Side-chain replacements in a nanobody against a PTS subunit IIA

The target was subunit IIA of the PTS lactose/cellobiose transporter from Bombilactobacillus mellis, and the binder was a 119-residue nanobody.

Target sequence: MDNKLITETAMKIIVHAGNARSLFHEIVKNNKQMDQELIINKIKEAEDELLKAHNIQTKLLQTEANGDKIVMTLLLSHAQDTLTEATMEEYVTKLFFNNREKIQ

Starting nanobody: QVKLQESGGGLVQPGESLTLSCAVSVRVIIDFKLGWYRQAPGKQREMVASINDGGSPNYLDSVKGRFTVSRDNTKNTVKLQMNSLKPEDTAIYYCNAVQKFVFEKENYWGQGTQVTVSS

Backbone model:
């Protein structure tokens, strides 16, 4: 896999994972101004973005497992960090809404 | 923590109906598959009905046509309408909730409610 394709792939992961993280953050930060339907719809949008980033990462892993060399770059490392952060944000966001709210 | 509380169990005659209800103690139900399992004495716990977050139900063959599962995401409840009850339906019925994440899932269980259909 050449360096240009690695950079393009890393940027796609960053964009999708970043979009997911931003949506999850917005939901937790602003949930009191959102009704239930809006919360659910924005979570599904964030999960769609997270899935897109994850699918790209999975293809990279499959490419390497099939014997193609992938050179690790700082940008690709950052892409993987961003995906991990977005994955954790999904977990935190869902746990936040799993807690029963007694205060409106 | 996600807590599940069943209600609506009891003693009934064959052919009668019961409605089981389960309250899911969350602020917003997100990505939950909800369902009902049952366990008769000396038998393994078995799935009776489930309903995914999109509202699509699935049933154990022996209850299909007699039982209906439904959910209300506004009230955070899942219900099991049990019609044409038979002695074979006698069991402890458990509410179940499964929440999916990208890499894992979490299972939550209620304490169960007894349904007894007299023979």
């Amino acid at each position: 896999m050449d360096n240009k394709l690695i950079t393009e792939t890393a940027m796609k992961i960053i964009v999708h994972a970043g979009n997911a993280r931003s949506l999850f953050h917005e939901i937790v930060k602003n949930n009191k101004q959102m009704d239930q339907e809006l919360i659910i719809n924005k979570i599904k949008e964030a999960e769609d973005e997270l899935l897109k980033a994850h699918n790209i990462q999975t293809k990279l892993l499959q490419t390497e497992a099939n014997g193609d060399k992938i050179v690790m770059t700082l940008l690709l490392s950052h892409a993987q960090d961003t995906l991990t952060e977005a994955t954790m944000e999904e977990y935190v966001t869902k746990l936040f809404f799993n807690n029963r709210e007694k205060i409106q | 923590q996600v807590k599940l509380q069943e209600s609506g169990g009891g003693l009934v005659q064959p052919g009668e109906s019961l409605t089981l209800s389960c309250a899911v103690s969350v602020r917003v139900i997100i990505d939950f598959k909800l369902g009902w399992y049952r366990q008769a004495p000396g038998k393994q716990r078995e799935m009776v009905a489930s309903i995914n977050d999109g509202g699509s139900p699935n049933y154990l063959d022996s209850v299909k046509g007699r039982f209906t599962v439904s959910r209300d995401n506004t009230k955070n409840t899942v219900k099991l309408q049990m019609n044409s009850l038979k002695p074979e339906d006698t069991a402890i019925y458990y509410c179940n909730a499964v929440q999916k994440f990208v890499f894992e899932k979490e299972n939550y269980w209620g304490q169960g409610t007894q349904v007894t259909v007299s023979s």

The site was mostly helical, drawing on the target stretches from Gln36 to His54 and from Glu90 to Asn98, with nearby loop residues such as Asn31 and Glu101. Numbering runs sequentially along each chain rather than following an antibody scheme.

Every structure and outcome here came from prediction, and no affinity was measured. Each trial made replacements in the nanobody and was compared with the reference, meaning the best design up to that point.

1. Phe103→Met, in CDR3, underperformed in silico by a wide margin. The phenyl ring had rested against target His54 and Thr87, whereas the methionine variant could not be placed reliably. A flexible chain may have supported this loop less well in the starting design.

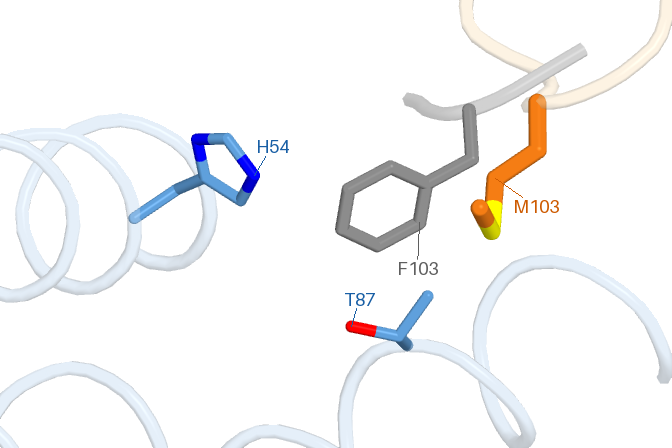
Phe103→Met overlaid on the reference pose near target His54 and Thr87, with the old side chain gray, the new one orange and target residues blue. These views use one predicted model apiece and draw its polar contacts as dashes; only those that persist from model to model count as bonds in the text.

2. With Glu106→Asp, also in CDR3, the modelled interaction got weaker. The glutamate had made no consistent target contact, yet shortening it left the binding pose uncertain. The contacts did not explain this.

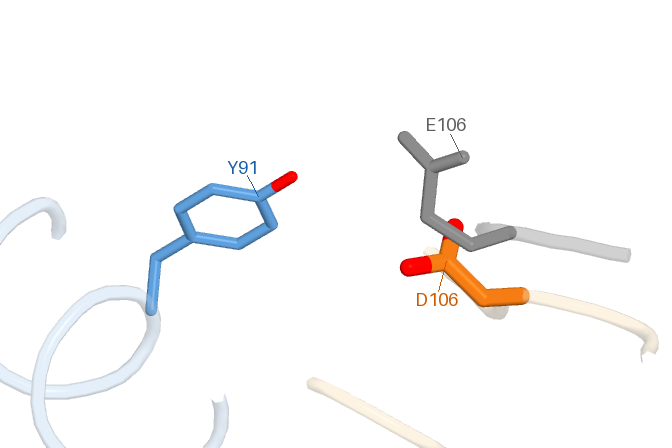
Glu106→Asp beside target Tyr91.

3. Val28→Asn, in CDR1, greatly weakened the modelled interaction. Valine had nestled among target Gln36, Ile39, Ile40 and Phe97, and with asparagine no dependable pose emerged. A polar amide probably paid to shed its water in this largely hydrophobic patch and gained little in return.

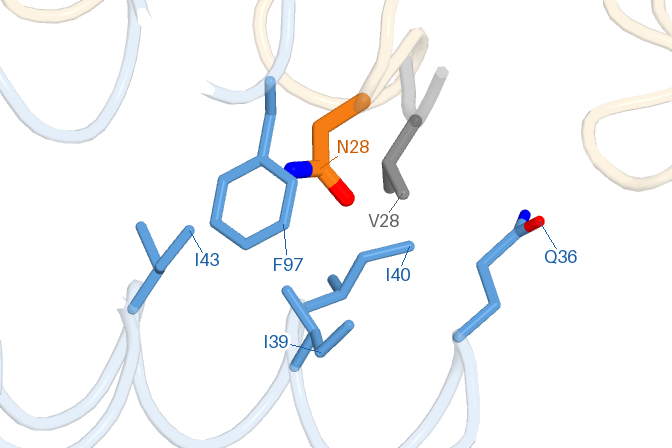
Val28→Asn overlaid on the reference pose among target Gln36, Ile39, Ile40, Ile43 and Phe97.

4. The CDR3 pair Gln99→Glu and Phe101→Tyr badly underperformed in silico. Gln99 had touched target Lys94 and hydrogen-bonded to Asn98, while Phe101 lay against target Glu90, Tyr91 and Lys94. The variant's placement was unreliable. Either the lost amide donor or the added hydroxyl could have been responsible.

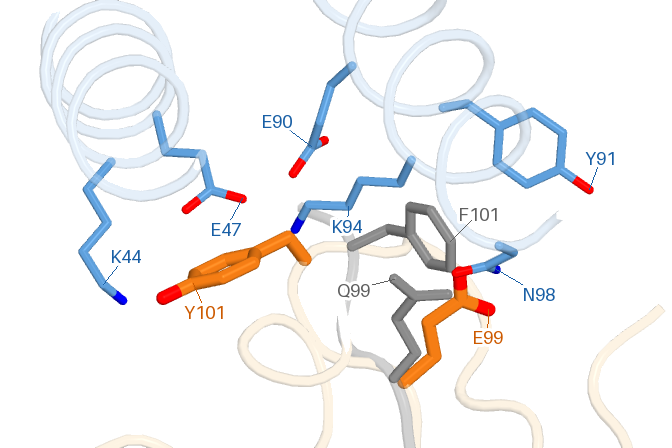
Gln99→Glu and Phe101→Tyr overlaid on the reference pose near target Glu90, Tyr91, Lys94 and Asn98.

5. Arg27→Ile with Asp31→Tyr, both in CDR1, made the modelled interaction much weaker. Arg27 had hydrogen-bonded to target Asn31, met Phe97 through packing and a backbone hydrogen bond, and formed a salt bridge with Glu101. Asp31 had paired with target Lys94. Removing both charges may explain why no clear pose remained.

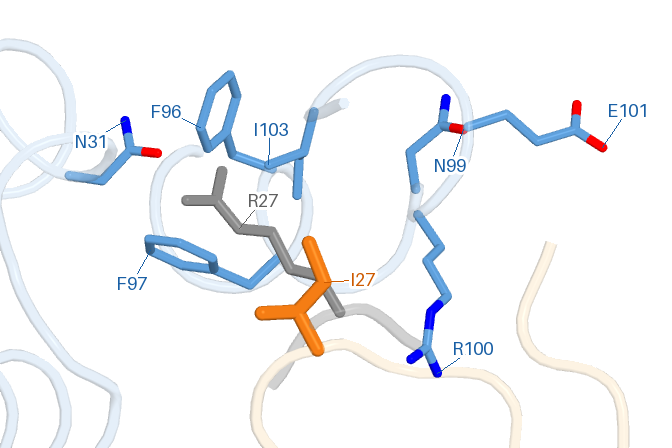
Arg27→Ile near target Asn31, Phe97 and Glu101.

6. Ile29→Leu, in CDR1, outperformed the reference in silico and was carried forward. Isoleucine had lacked a stable target contact, and leucine only grazed target Ile40, while Gln99 lost its packing against target Lys94. These contacts hardly accounted for the gain, though the different branching may have helped the loop settle.

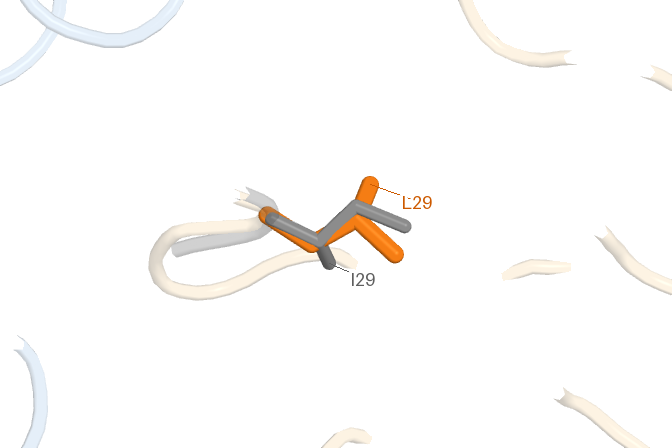
Ile29→Leu, with no target residue close enough to draw.

7. Under Gln99→Thr and Phe101→Leu, the modelled interaction weakened sharply. The reference had used Gln99 to hydrogen-bond to target Asn98 and Phe101 to cover target Tyr91 and Lys94. The variant had no trustworthy pose. Both side chains became smaller, so either may have fallen short of its partners.

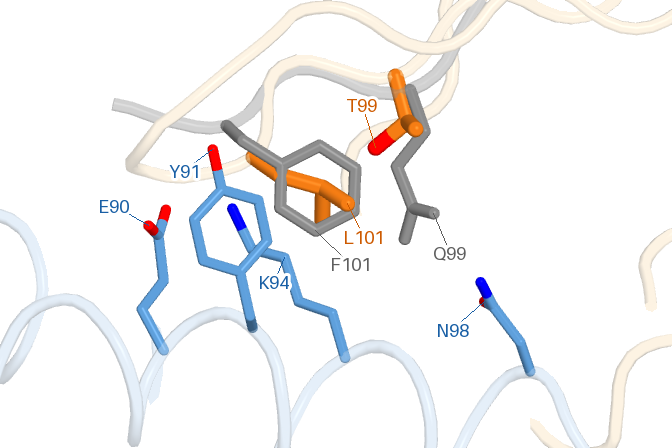
Gln99→Thr and Phe101→Leu overlaid on the reference pose near target Glu90, Tyr91, Lys94 and Asn98.

8. Val26→His and Asp31→Tyr, in CDR1, together underperformed heavily in silico. Val26 had leaned on target Asn98, and Asp31 had formed a salt bridge with target Lys94 despite lying near the like-charged Glu47. The variant could not be positioned with confidence. Tyr31 had now appeared in two poor variants, but never alone.

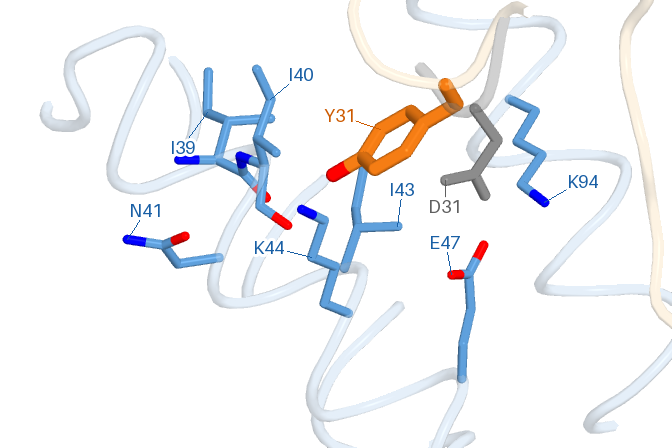
Asp31→Tyr overlaid on the reference pose near target Lys44, Glu47 and Lys94.

9. Val28→Ile strengthened the modelled interaction and entered the reference. Isoleucine kept valine's contacts with target Gln36, Ile40 and Phe97, including the backbone hydrogen bond to Phe97. It also reached target Ile39, which valine had no longer touched in the latest reference. The extra carbon probably filled the hydrophobic patch more fully.

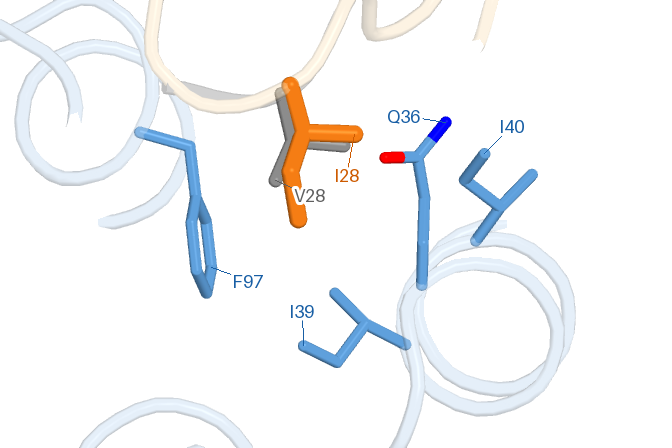
Val28→Ile among target Gln36, Ile39, Ile40 and Phe97.

10. Pro57→Thr in CDR2, combined with Phe103→Met, outperformed the reference in silico, and both were kept. Neither residue at position 57 engaged the target. Met103 held on to target His54 but gave up Thr87, while Val102 gained target Glu47 and Leu51, and Gln99 regained target Lys94. CDR3 may have settled differently. Because methionine alone had fared poorly in trial 1, its effect seemed to depend on context, and neither replacement could take sole credit.

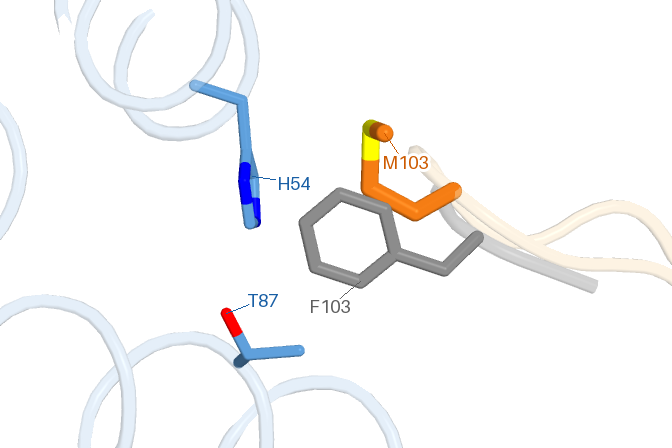
Phe103→Met beside target His54 and Thr87.

11. Ile28→Phe with Gln99→Arg left the modelled interaction far weaker. Ile28 had occupied the hydrophobic patch, and Gln99 had contacted target Lys94 and Asn98. No reliable pose was found. The ring may have crowded the patch, or arginine may have been repelled by the lysine.

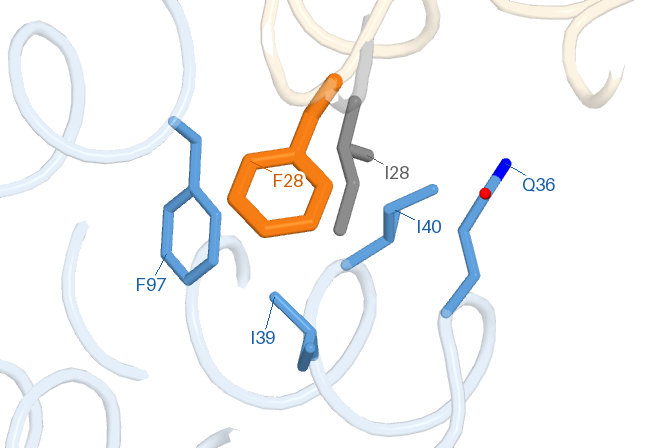
Ile28→Phe overlaid on the reference pose among target Gln36, Ile39, Ile40 and Phe97.

12. Glu106→Asp, on the current reference, performed about equally in silico and was not kept. Both acids merely brushed target Tyr91. Salt bridges from Asp31 and Asp53 to target Lys44 disappeared, suggesting that they contributed little. The penalty seen in trial 2 did not recur in this background.

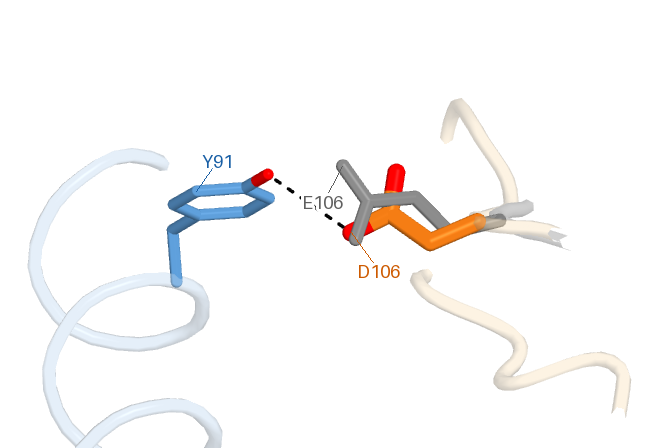
Glu106→Asp next to target Tyr91.

13. Asn52→Asp, in CDR2, left the modelled interaction essentially unchanged, and the reference stood. Neither residue made lasting contact with the target, so the new negative charge apparently had nothing there to attract or repel.

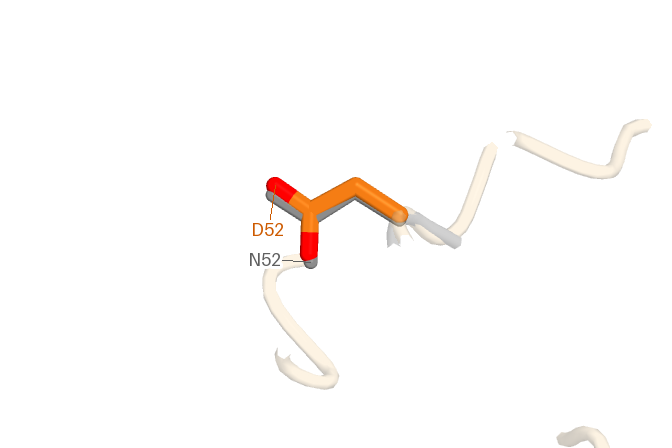
Asn52→Asp, with no target residue within drawing range.

14. Gly54→Lys, also in CDR2, came out about level in silico and was not adopted. Like glycine, lysine found no regular target partner. Its long, charged side chain could presumably stay in solvent.

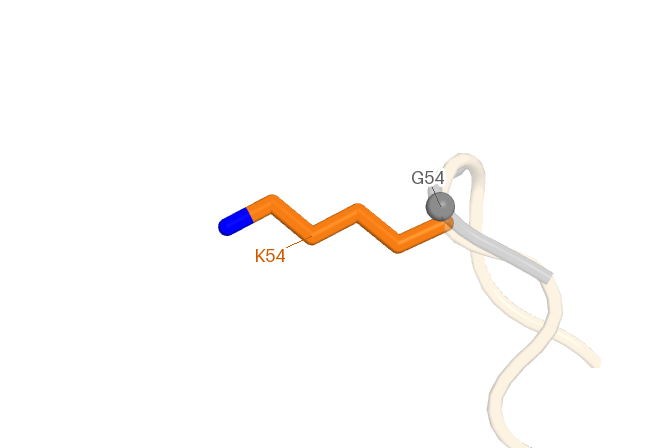
Gly54→Lys, with no target residue near enough to show.

15. With Ile30→Phe and Asp31→Pro, in CDR1, the modelled interaction got much weaker. Ile30 had lain against target Ile43, Lys94 and Phe97, whereas phenylalanine touched Ile40, Ile43 and Lys44. Proline lost the aspartate's salt bridges to target Lys44 and Lys94. Framework Asn73 also lost a backbone hydrogen bond to target Gln36, and Gln99 no longer packed against Lys94. Added bulk, lost charge or a constrained backbone could each have loosened the hold on that lysine.

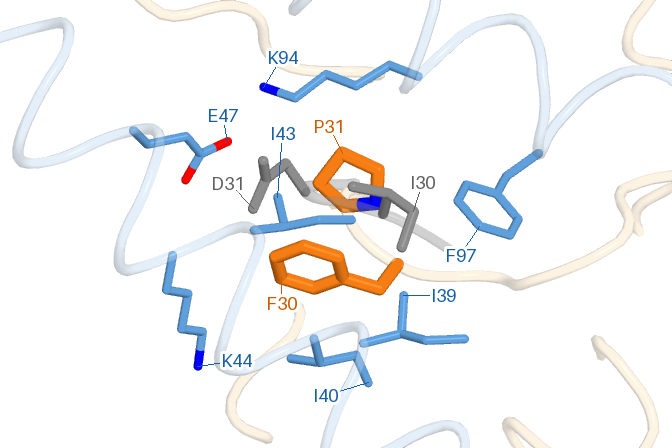
Ile30→Phe and Asp31→Pro near target Ile40, Ile43, Lys44, Lys94 and Phe97.

16. Ile28→Arg underperformed severely in silico. Isoleucine had fitted among target Gln36, Ile39, Ile40 and Phe97, but the arginine variant had no convincing pose. Together with the asparagine result, this suggested that the patch resisted polar and charged groups alike.

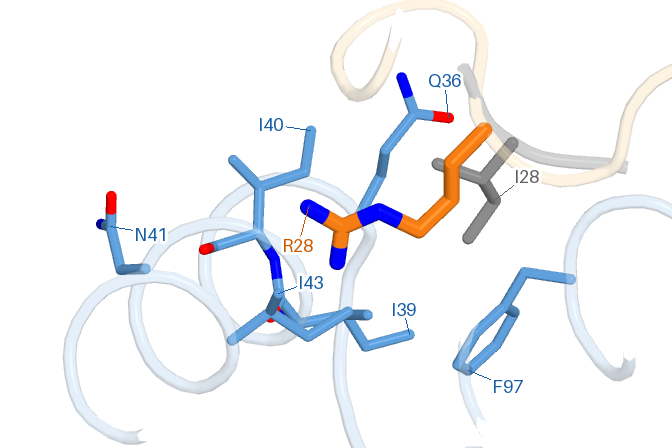
Ile28→Arg overlaid on the reference pose among target Gln36, Ile39, Ile40 and Phe97.

17. Glu104→Gly and Asn107→Glu, in CDR3, made the modelled interaction stronger, and both joined the reference. Neither position held a target contact before or after, and the salt bridges from Asp31 and Asp53 to target Lys44 were lost. The contacts did not explain the gain. Glycine's flexibility or the relocated charge may have favored a suitable loop shape.

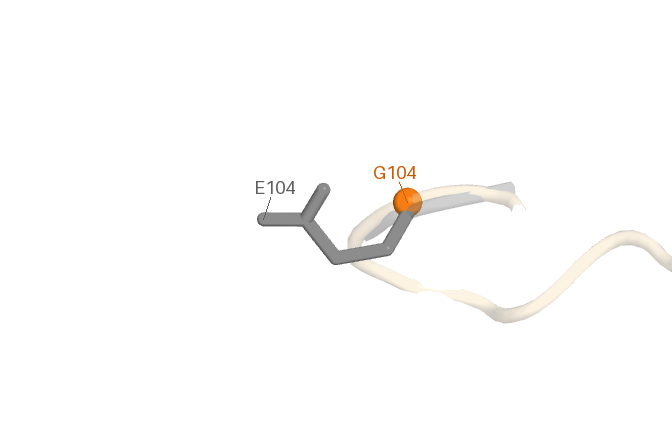
Glu104→Gly, with no target residue close enough to appear.

18. Ile30→Glu weakened the modelled interaction drastically. Isoleucine had packed against target Ile43 and Lys94, and with glutamate the pose became uncertain. Although a lysine lay nearby, the position probably needed a nonpolar surface against Ile43 and the lysine's hydrocarbon stem more than it needed a charge.

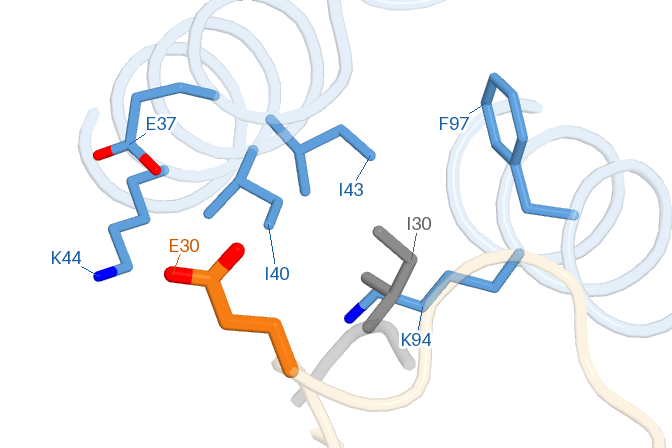
Ile30→Glu overlaid on the reference pose near target Ile40, Ile43, Lys94 and Phe97.

19. Gln99→Trp with Val102→Trp, in CDR3, greatly underperformed in silico. Gln99 had contacted target Lys94 and Asn98. Val102 had sat among target Glu47, Leu50, Leu51 and Glu90, with a backbone hydrogen bond to Glu90. The variant could not be placed dependably, perhaps because one or both indole rings were too large.

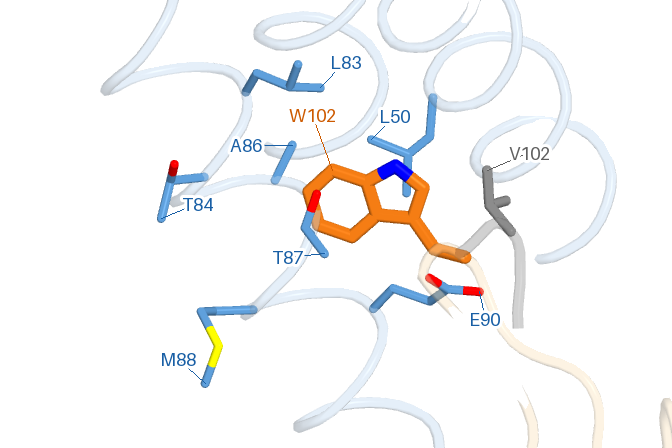
Val102→Trp overlaid on the reference pose near target Leu50, Thr87 and Glu90.

The best design overall came from trial 17 and carried Val28→Ile, Ile29→Leu, Pro57→Thr, Phe103→Met, Glu104→Gly and Asn107→Glu. It far outperformed the starting nanobody in silico, and its interface was predicted with confidence.

Final nanobody: QVKLQESGGGLVQPGESLTLSCAVSVRILIDFKLGWYRQAPGKQREMVASINDGGSTNYLDSVKGRFTVSRDNTKNTVKLQMNSLKPEDTAIYYCNAVQKFVMGKEEYWGQGTQVTVSS

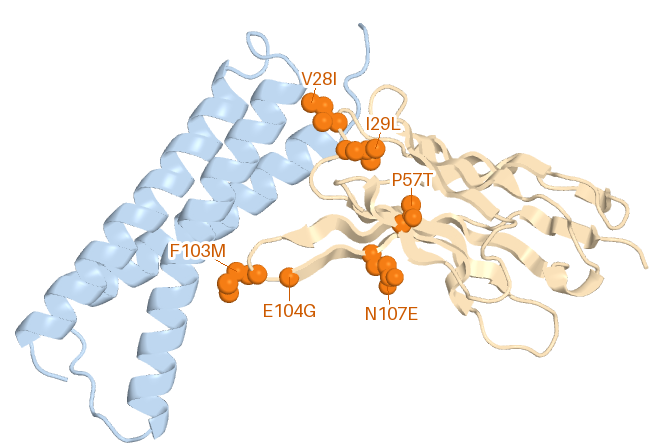
The whole final complex, with the target pale blue, the binder pale orange and side chains that differ from the start as orange spheres.

The predictions favored a binder that gripped this target through CDR1 and CDR3. The clearest preferences were for branched aliphatic side chains: binder Ile28 against target Ile39, Ile40 and Phe97, and binder Ile30 against target Ile43 and Lys94. Asparagine or arginine at 28 and glutamate at 30 were the plainest choices to avoid.

The favored design also retained Arg27 and Asp31 for salt bridges to target Glu101 and Lys94, Gln99 for a hydrogen bond to target Asn98, Phe101 against target Tyr91 and Lys94, and a compact Val102 by target Leu50 and Leu51. These positions were changed only in paired replacements, so their individual needs remained less certain, but every such variant fared much worse. Position 103 accepted phenylalanine or, in the later context, methionine against target His54. Binder positions 52 and 54 tolerated charge, and salt bridges to target Lys44 appeared dispensable. Overall, the predictions favored modest refinement of the nonpolar fit and preserved contacts around target Lys94, while new aromatic bulk at the interface appeared only in poorer variants.